# An antibody Fv against Empedobacter TonB

The target is the energy transducer TonB from Empedobacter, or possibly one domain of it. The site is largely helical, with hydrophobic side chains set among lysines and acidic residues.

Target sequence: MKRLILISGIFLSQFLFAQKIYTKNQVDKEPTFSACNNRIDEQCFSKKLISELTKKLSDFLVTLPKGVYKSTINFTINEDGKFTNYKYSGNKKLGEESVNALKIIMLKQEKNKVKVIPANIKGKAVKMSYSLPVNIKIDA

Starting Fv, heavy and light variable domains: VH: EVQLVESGGGLVQPGKSLKLSCEASGFTFSEYVMHWVRQAPGRGLESVAYINHDGSKIKYADAVKGRFTVSRDNAKNLLFLQMNILKSEDTAMYYCARQYLSKLYWGQGTMVTVSS VL: DIQMTQSPSSLPASLGDRVTINCQASQDTDYRVNWYQQKPGKAPKLLIYYVVELADGVPSRFSGSGSGRDSSFTISSLESEDIGSYYCQQQDVLKFTFGPGTKLEIK

In silico complex, binder last:
Amino acid sequence: MKRLILISGIFLSQFLFAQKIYTKNQVDKEPTFSACNNRIDEQCFSKKLISELTKKLSDFLVTLPKGVYKSTINFTINEDGKFTNYKYSGNKKLGEESVNALKIIMLKQEKNKVKVIPANIKGKAVKMSYSLPVNIKIDA
Amino acid sequence: EVQLVESGGGLVQPGKSLKLSCEASGFTFSEYVMHWVRQAPGRGLESVAYINHDGSKIKYADAVKGRFTVSRDNAKNLLFLQMNILKSEDTAMYYCARQYLSKLYWGQGTMVTVSS
Amino acid sequence: DIQMTQSPSSLPASLGDRVTINCQASQDTDYRVNWYQQKPGKAPKLLIYYVVELADGVPSRFSGSGSGRDSSFTISSLESEDIGSYYCQQQDVLKFTFGPGTKLEIK
């Protein structure tokens, strides 16, 4: 199977280059909001995203019994800055609602002209996978 | 299979009382917020009450506050609506509903008619 | 309290028509608007949630849109089984408020 890897490097690079999804460690610049582009705070994107998600989840949290709920939301940030390929792991209710909330957050950002700047490699926009942990504790 | 079956409806005179029941099956009843929603003949849908998973949080529509009491028995998978001091305006189909996320899933309803 | 309005209250339409029903809340809904279909003598059935999301098993001819206080529900090509009443519904925490309904009829 070593030759399959080399062949995938040659043949699939043309095909996979059009469809390749990079990780955080493979890009020159990570995705960010346009409003964050002039900020010193390197965590601006994640902080704004988590803040919006927390606001959106507040009504849902009222429906949960006492306990600890954990989910990880995975999605792709495309070359145009849109989020796609949503998946979750962990708690089902939290995961499903978090995906729904993220979809709504993105609709609101588009309407409000707050753009997501995609990841890039040498100035060229690329797709990047993103992982967002969501941890909630409900006290009786 | 998820099922909600309402019962206890019927014809009753104004000022009297009636108790509705909803029997739940096919899901872990004690993990869900439950609702009562009513629909007067030829009219739209109106929320009546909700009760959270353990009964610690309850809310009523203004029109029924002080007259109706929602309760649940998680051991028996039963939701109740005690309706006191019934008025002609309370005439409606009464639905039991399970909440999942932002969504409601409904039973078949039981008809309550308040008439002299 | 949130008030919900719907227009039209009655909507005669022909098979194959594109049908649109509008809903307005007294306050910004924050995309917490659902749409239900009710056939005579039956319980309501969820069609759309969060303004835009199709419930499981709902045909793709149904869609939703909107923002702020305004939401709309569309049937791209009316079929005979789509006849019934349609209700928008807004959620504020655990409080569910319904619109007055739109009766969709074949003319």

Binder residues carry H: for the heavy chain or L: for the light chain, and target residues have no prefix. Numbering runs sequentially along each chain rather than following an antibody scheme. The site draws on two stretches of TonB, Lys56 to Pro65 and Lys92 to Lys111.

All complexes here are models, and the outcomes are predicted from them rather than measured. Each mutant is built on and compared with the baseline, meaning the best design so far.

## The light chain near Lys56 and Asp59

With L:Arg32Lys, the modelled interaction gets stronger. The CDR-L1 arginine forms a salt bridge with Asp59 and a hydrogen bond to the Lys56 backbone, but also holds its positive charge close to that of Lys56. Lysine keeps only the salt bridge, so relief from repulsion probably outweighs the lost contacts. This mutant becomes the baseline.

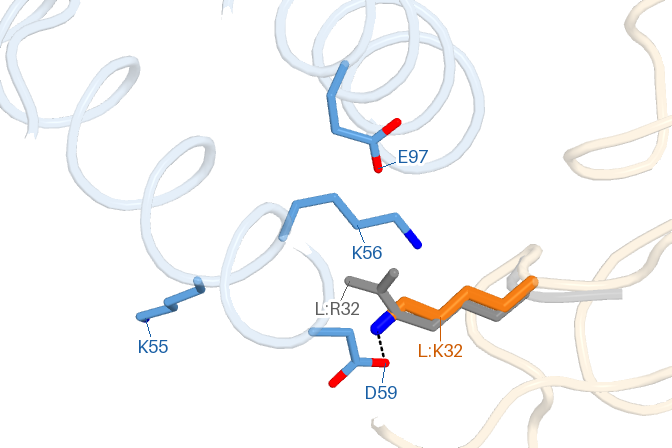
L:Arg32Lys beside Lys56 and Asp59, with the old side chain gray, the new one orange and target residues blue. Each close-up shows one of several predicted models, with close polar atoms joined by dashes; the text counts only contacts that most of the models share.

L:Asp30Trp with L:Tyr49Arg is predicted to be severely damaging. In CDR-L1, L:Asp30 forms salt bridges with Lys56 and Lys108, whereas the framework residue L:Tyr49 only grazes Asn100. The mutant cannot be placed reliably on the target, so its contacts are unknown. Removing an acid from between two lysines is a plausible cause, though the new arginine may contribute.

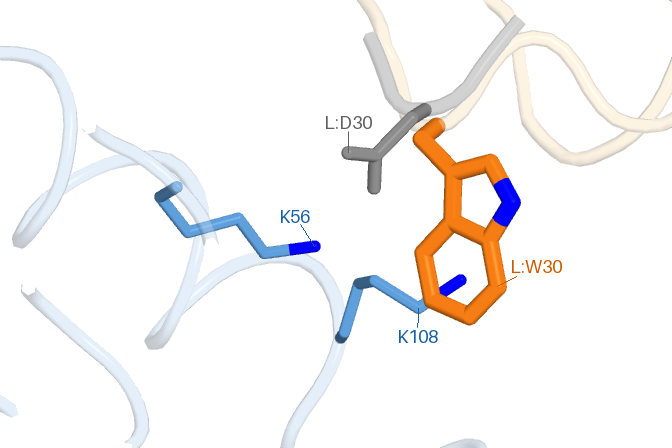
L:Asp30Trp with target Lys56 and Lys108.

Pairing H:Glu31Asp with L:Asp92Thr makes the modelled interaction weaker. In CDR-H1, H:Asp31 keeps the hydrogen bond from its backbone to Lys93, and in CDR-L3, L:Thr92 brushes Asp59 as lightly as the aspartate does. These contacts do not explain the result, although L:Asp30 does lose its backbone hydrogen bond to Lys56.

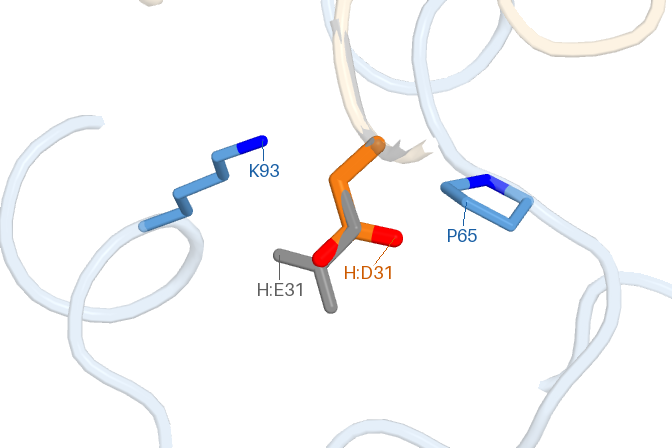
H:Glu31Asp near target Pro65 and Lys93.

H:His53Tyr together with L:Asp30Ser is predicted to be damaging. The CDR-H2 histidine rests against Pro65, and tyrosine extends that contact to Thr63 and Leu64. The serine, however, gives up the salt bridges to Lys56 and Lys108 and the backbone hydrogen bond. Both mutants lacking L:Asp30 fare poorly, which suggests that its charge matters, though neither tests it alone.

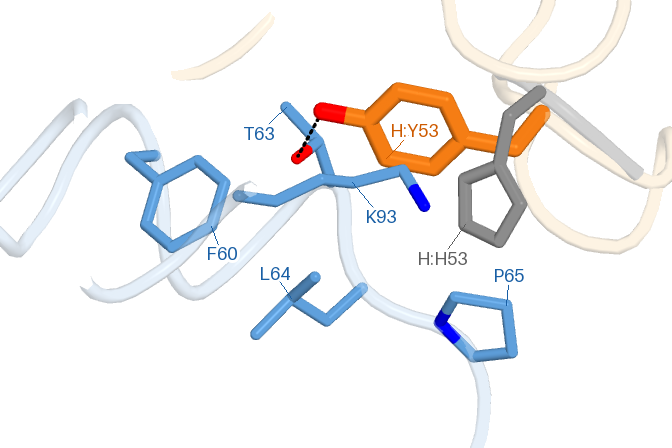
H:His53Tyr beside Thr63, Leu64 and Pro65, with the old binder laid onto the new pose.

## The Lys93 helix and the Val62 edge

When H:Leu101His is combined with L:Tyr50His, the modelled interaction gets much weaker. The CDR-H3 leucine lies against Phe60, Lys93, Glu96 and Glu97, spanning both stretches of the site. Histidine there gains a hydrogen bond to Glu97 but leaves Phe60 and Lys93. In CDR-L2, L:His50 meets Asn100 and Ile104 without the tyrosine's hydrogen bond to Glu97. H:Tyr32 and H:Tyr100 also lose their packing against Lys93, and new CDR-H2 contacts with Thr63 apparently do not compensate.

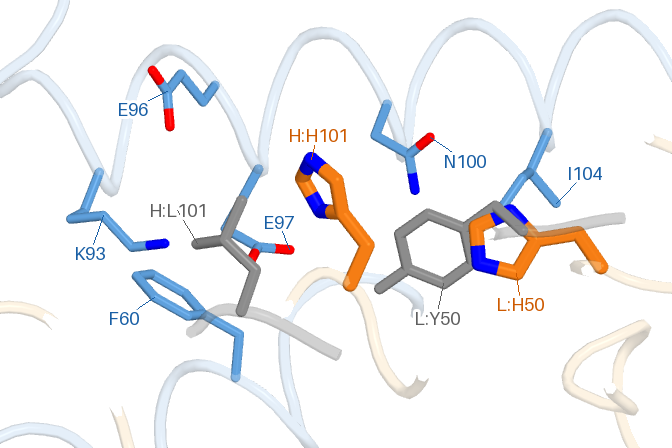
H:Leu101His and L:Tyr50His among Phe60, Lys93, Glu96, Glu97, Asn100 and Ile104.

H:Tyr32Ile plus L:Leu94Phe is predicted to be tolerated, with no clear gain, so the baseline stays. The CDR-H1 isoleucine scarcely reaches Lys93, which the tyrosine leans on, while the CDR-L3 phenylalanine meets Val62 as leucine does. Neither original side chain seems essential, unless the two effects cancel.

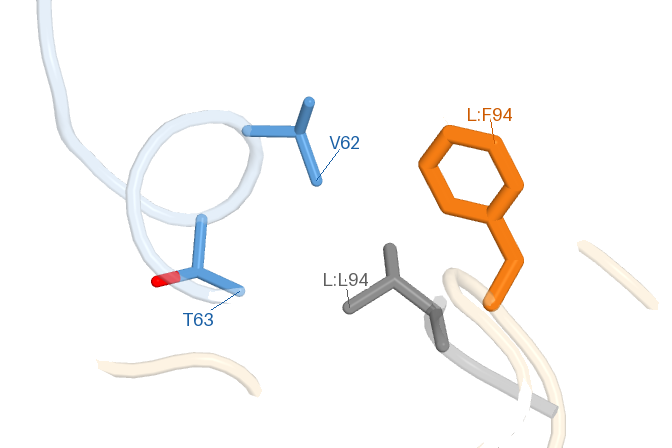
L:Leu94Phe next to target Val62 and Thr63.

The mutant carrying H:His53Met and H:Tyr100Trp has a weaker modelled interaction. Methionine still touches Pro65, and the CDR-H3 tryptophan retains the tyrosine's packing against Lys93 and Glu96, along with a hydrogen bond to Glu96. Nearby, H:Leu101 loses Phe60 and Lys93 and H:Tyr32 loses Lys93, while CDR-H2 gains contacts from Val62 to Pro65. The larger ring may displace its neighbours, but either edit could be responsible.

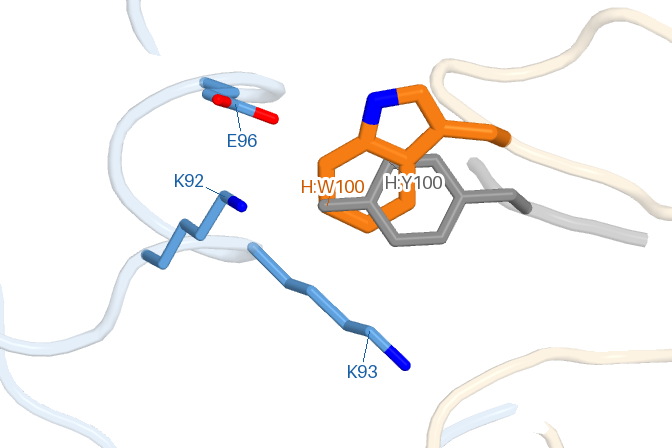
H:Tyr100Trp with target Lys92, Lys93 and Glu96.

H:Lys57Ile and L:Val93Thr together leave the modelled interaction about the same and are not kept. The CDR-H2 lysine only skims Val62, so little is lost when isoleucine makes no lasting contact. In CDR-L3, threonine touches and hydrogen-bonds Asp59, which valine bonds through its backbone. Both it and L:Leu94 come away from Val62, suggesting some latitude at this edge.

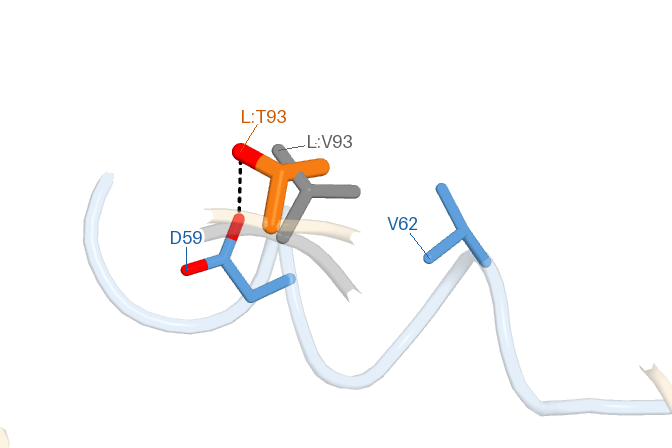
L:Val93Thr beside target Asp59 and Val62.

## Around Asn100 and Lys103

For H:Leu101Lys with L:Tyr49Thr, the modelled interaction is far weaker. No dependable placement emerges, so only the old contacts offer clues. L:Tyr49 hardly engages Asn100, while H:Leu101 sits against Phe60 and close to Lys93, where a positive charge may fit badly. Still, both mutants that replace L:Tyr49 lack a reliable pose, so a structural role for this tyrosine remains possible.

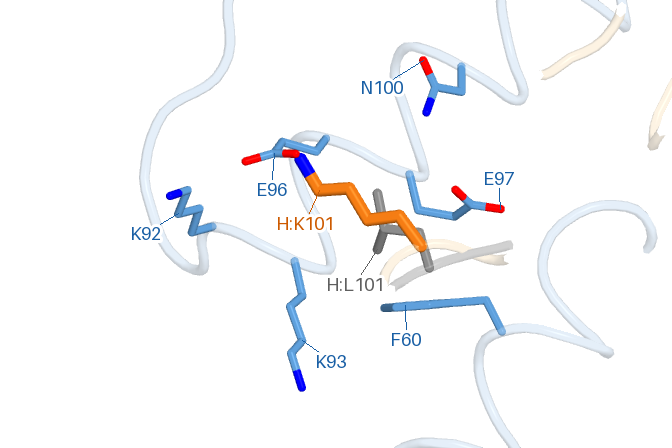
H:Leu101Lys laid onto the earlier design's pose, near Phe60, Lys93, Glu96 and Glu97.

H:Asn52Phe with L:Glu53Phe is predicted to be advantageous, and both edits enter the baseline. In CDR-H2, phenylalanine reaches Val62 where asparagine has no stable contact. In CDR-L2, a salt bridge to Lys103 gives way to a ring lying across Asn100, Lys103 and Ile104. Covering nonpolar surface may be worth more than an exposed ion pair, even though L:Tyr31 loses Leu107 and L:Leu94 loses Val62. The contribution of each edit is unresolved.

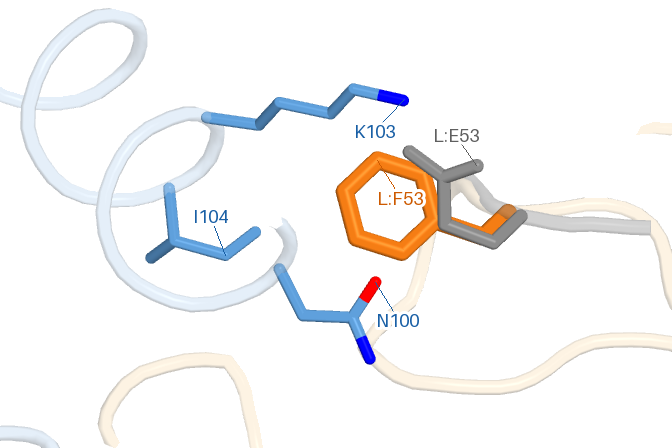
L:Glu53Phe with target Asn100, Lys103 and Ile104.

## The heavy chain at Phe60, Lys93 and Glu96

H:Leu101Arg alone weakens the modelled interaction. Arginine keeps contact with Phe60 and forms salt bridges with Glu96 and Glu97, but loses the leucine's contact with Lys93. Packing also lapses between L:Asp30 and Lys56 and between L:Tyr50 and Ile104. Accommodating a long cation and stripping away its water probably costs more than the salt bridges return.

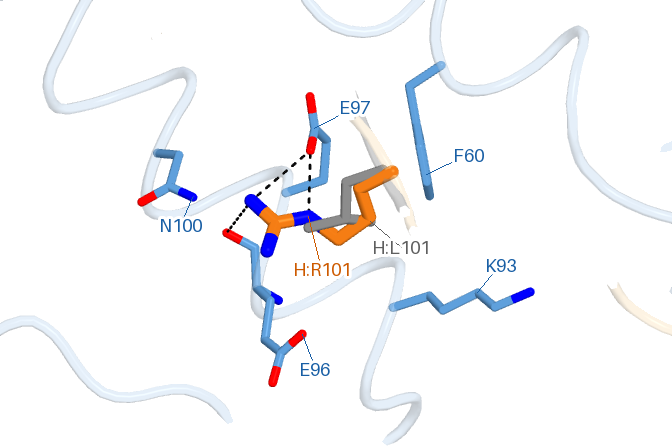
H:Leu101Arg among target Phe60, Lys93, Glu96 and Glu97.

The combination of H:Leu101Asp and L:Val93Lys is predicted to be tolerated, without displacing the baseline. Aspartate still touches Phe60 but leaves Lys93 and brings its negative charge near Glu97. The lysine loses the valine's packing and backbone hydrogen bond with Asp59. The contacts do not explain why this costs so little, but the result shows that a charged replacement for H:Leu101 can be accommodated.

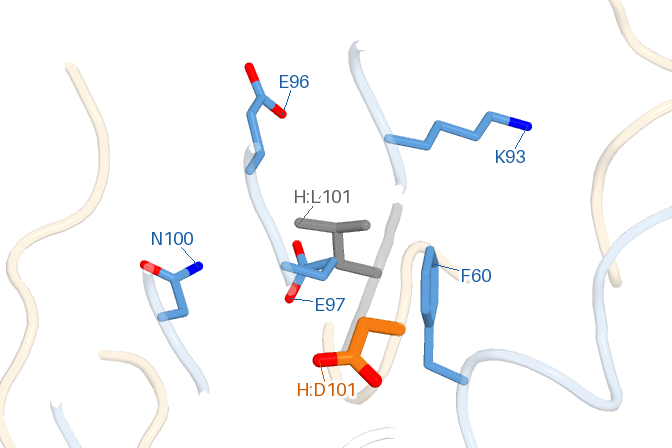
H:Leu101Asp near target Phe60, Lys93 and Glu97.

With H:Tyr100Ile, the modelled interaction gets much weaker. Tyrosine lies along Lys93 and Glu96 and hydrogen-bonds the latter, whereas the shorter, branched isoleucine makes no persistent contact. Its neighbour H:Leu101 loses Lys93 as well. Because this edit stands alone, the loss traces directly to replacing the tyrosine.

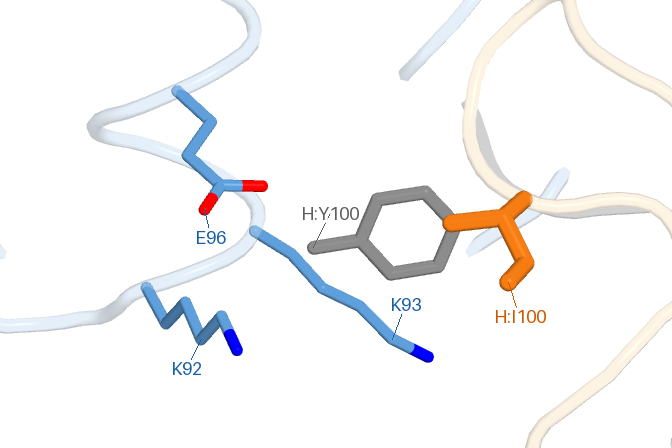
H:Tyr100Ile beside target Lys92, Lys93 and Glu96.

H:Tyr100Gln is predicted to be highly damaging. Glutamine can donate hydrogen bonds, yet here it only brushes Glu96, and H:Leu101 again parts from Lys93. Tyrosine probably succeeds by combining a flat packing surface with a well-placed donor. Tryptophan offers both and keeps those contacts, which fits the smaller loss in its mutant.

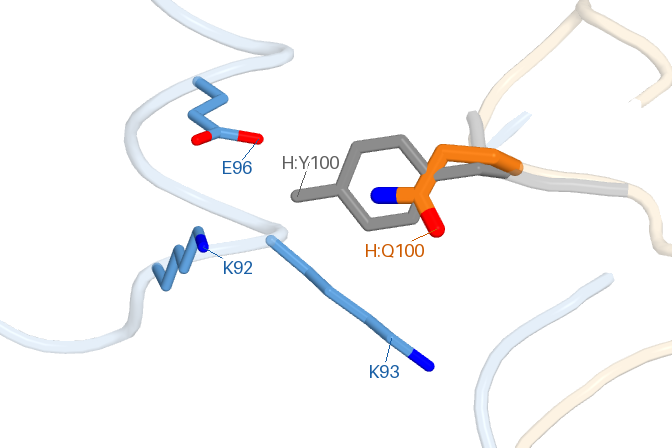
H:Tyr100Gln with target Lys92, Lys93 and Glu96.

Introducing H:Tyr32Asp and H:Phe52Ser makes the modelled interaction stronger, and both are kept. Aspartate replaces the tyrosine's packing against Lys93 with a salt bridge. Serine gives up the phenylalanine's contact with Val62, while H:Lys57 settles against Val62 and H:Glu31 against Pro65. The new ion pair is a likely contributor, although the edits are not tested separately.

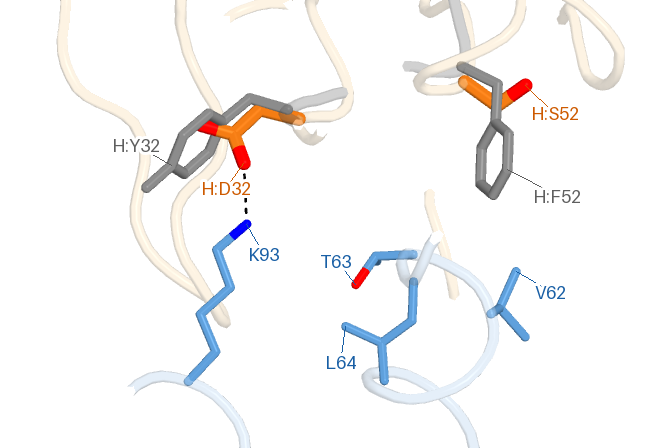
H:Tyr32Asp and H:Phe52Ser with target Val62, Thr63, Leu64 and Lys93.

## The whole interface

The best design carries H:Tyr32Asp, H:Asn52Ser, L:Arg32Lys and L:Glu53Phe relative to the start. Its modelled interaction is much stronger than that of the starting Fv, and its interface is predicted with confidence.

Final sequences: VH: EVQLVESGGGLVQPGKSLKLSCEASGFTFSEDVMHWVRQAPGRGLESVAYISHDGSKIKYADAVKGRFTVSRDNAKNLLFLQMNILKSEDTAMYYCARQYLSKLYWGQGTMVTVSS VL: DIQMTQSPSSLPASLGDRVTINCQASQDTDYKVNWYQQKPGKAPKLLIYYVVFLADGVPSRFSGSGSGRDSSFTISSLESEDIGSYYCQQQDVLKFTFGPGTKLEIK

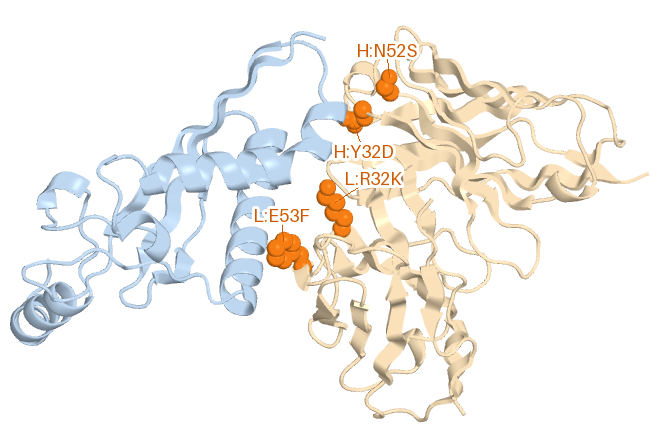
The final complex, with the target pale blue, the binder pale orange and side chains that differ from the start as orange spheres.

On the heavy chain, the predictions most clearly favor H:Tyr100, an aromatic hydrogen-bond donor against Lys93 and Glu96. Beside it, H:Leu101 suits the surface around Phe60, although aspartate is tolerated there in one pairing.

Around this centre, they favor matched charges: L:Asp30 between Lys56 and Lys108, L:Lys32 at Asp59, and H:Asp32 at Lys93. They also favor the rings of L:Tyr50 and L:Phe53 along the helix from Glu97 to Ile104. Of these, only L:Lys32 is tested in isolation. The positions facing Val62 appear more forgiving.

The predictions argue against replacing H:Tyr100, removing the acid at L:Asp30, or exchanging H:Leu101 for arginine, and less directly for lysine or histidine. They also suggest caution with L:Tyr49. A new salt bridge does not guarantee a predicted gain, particularly when nearby packing is lost.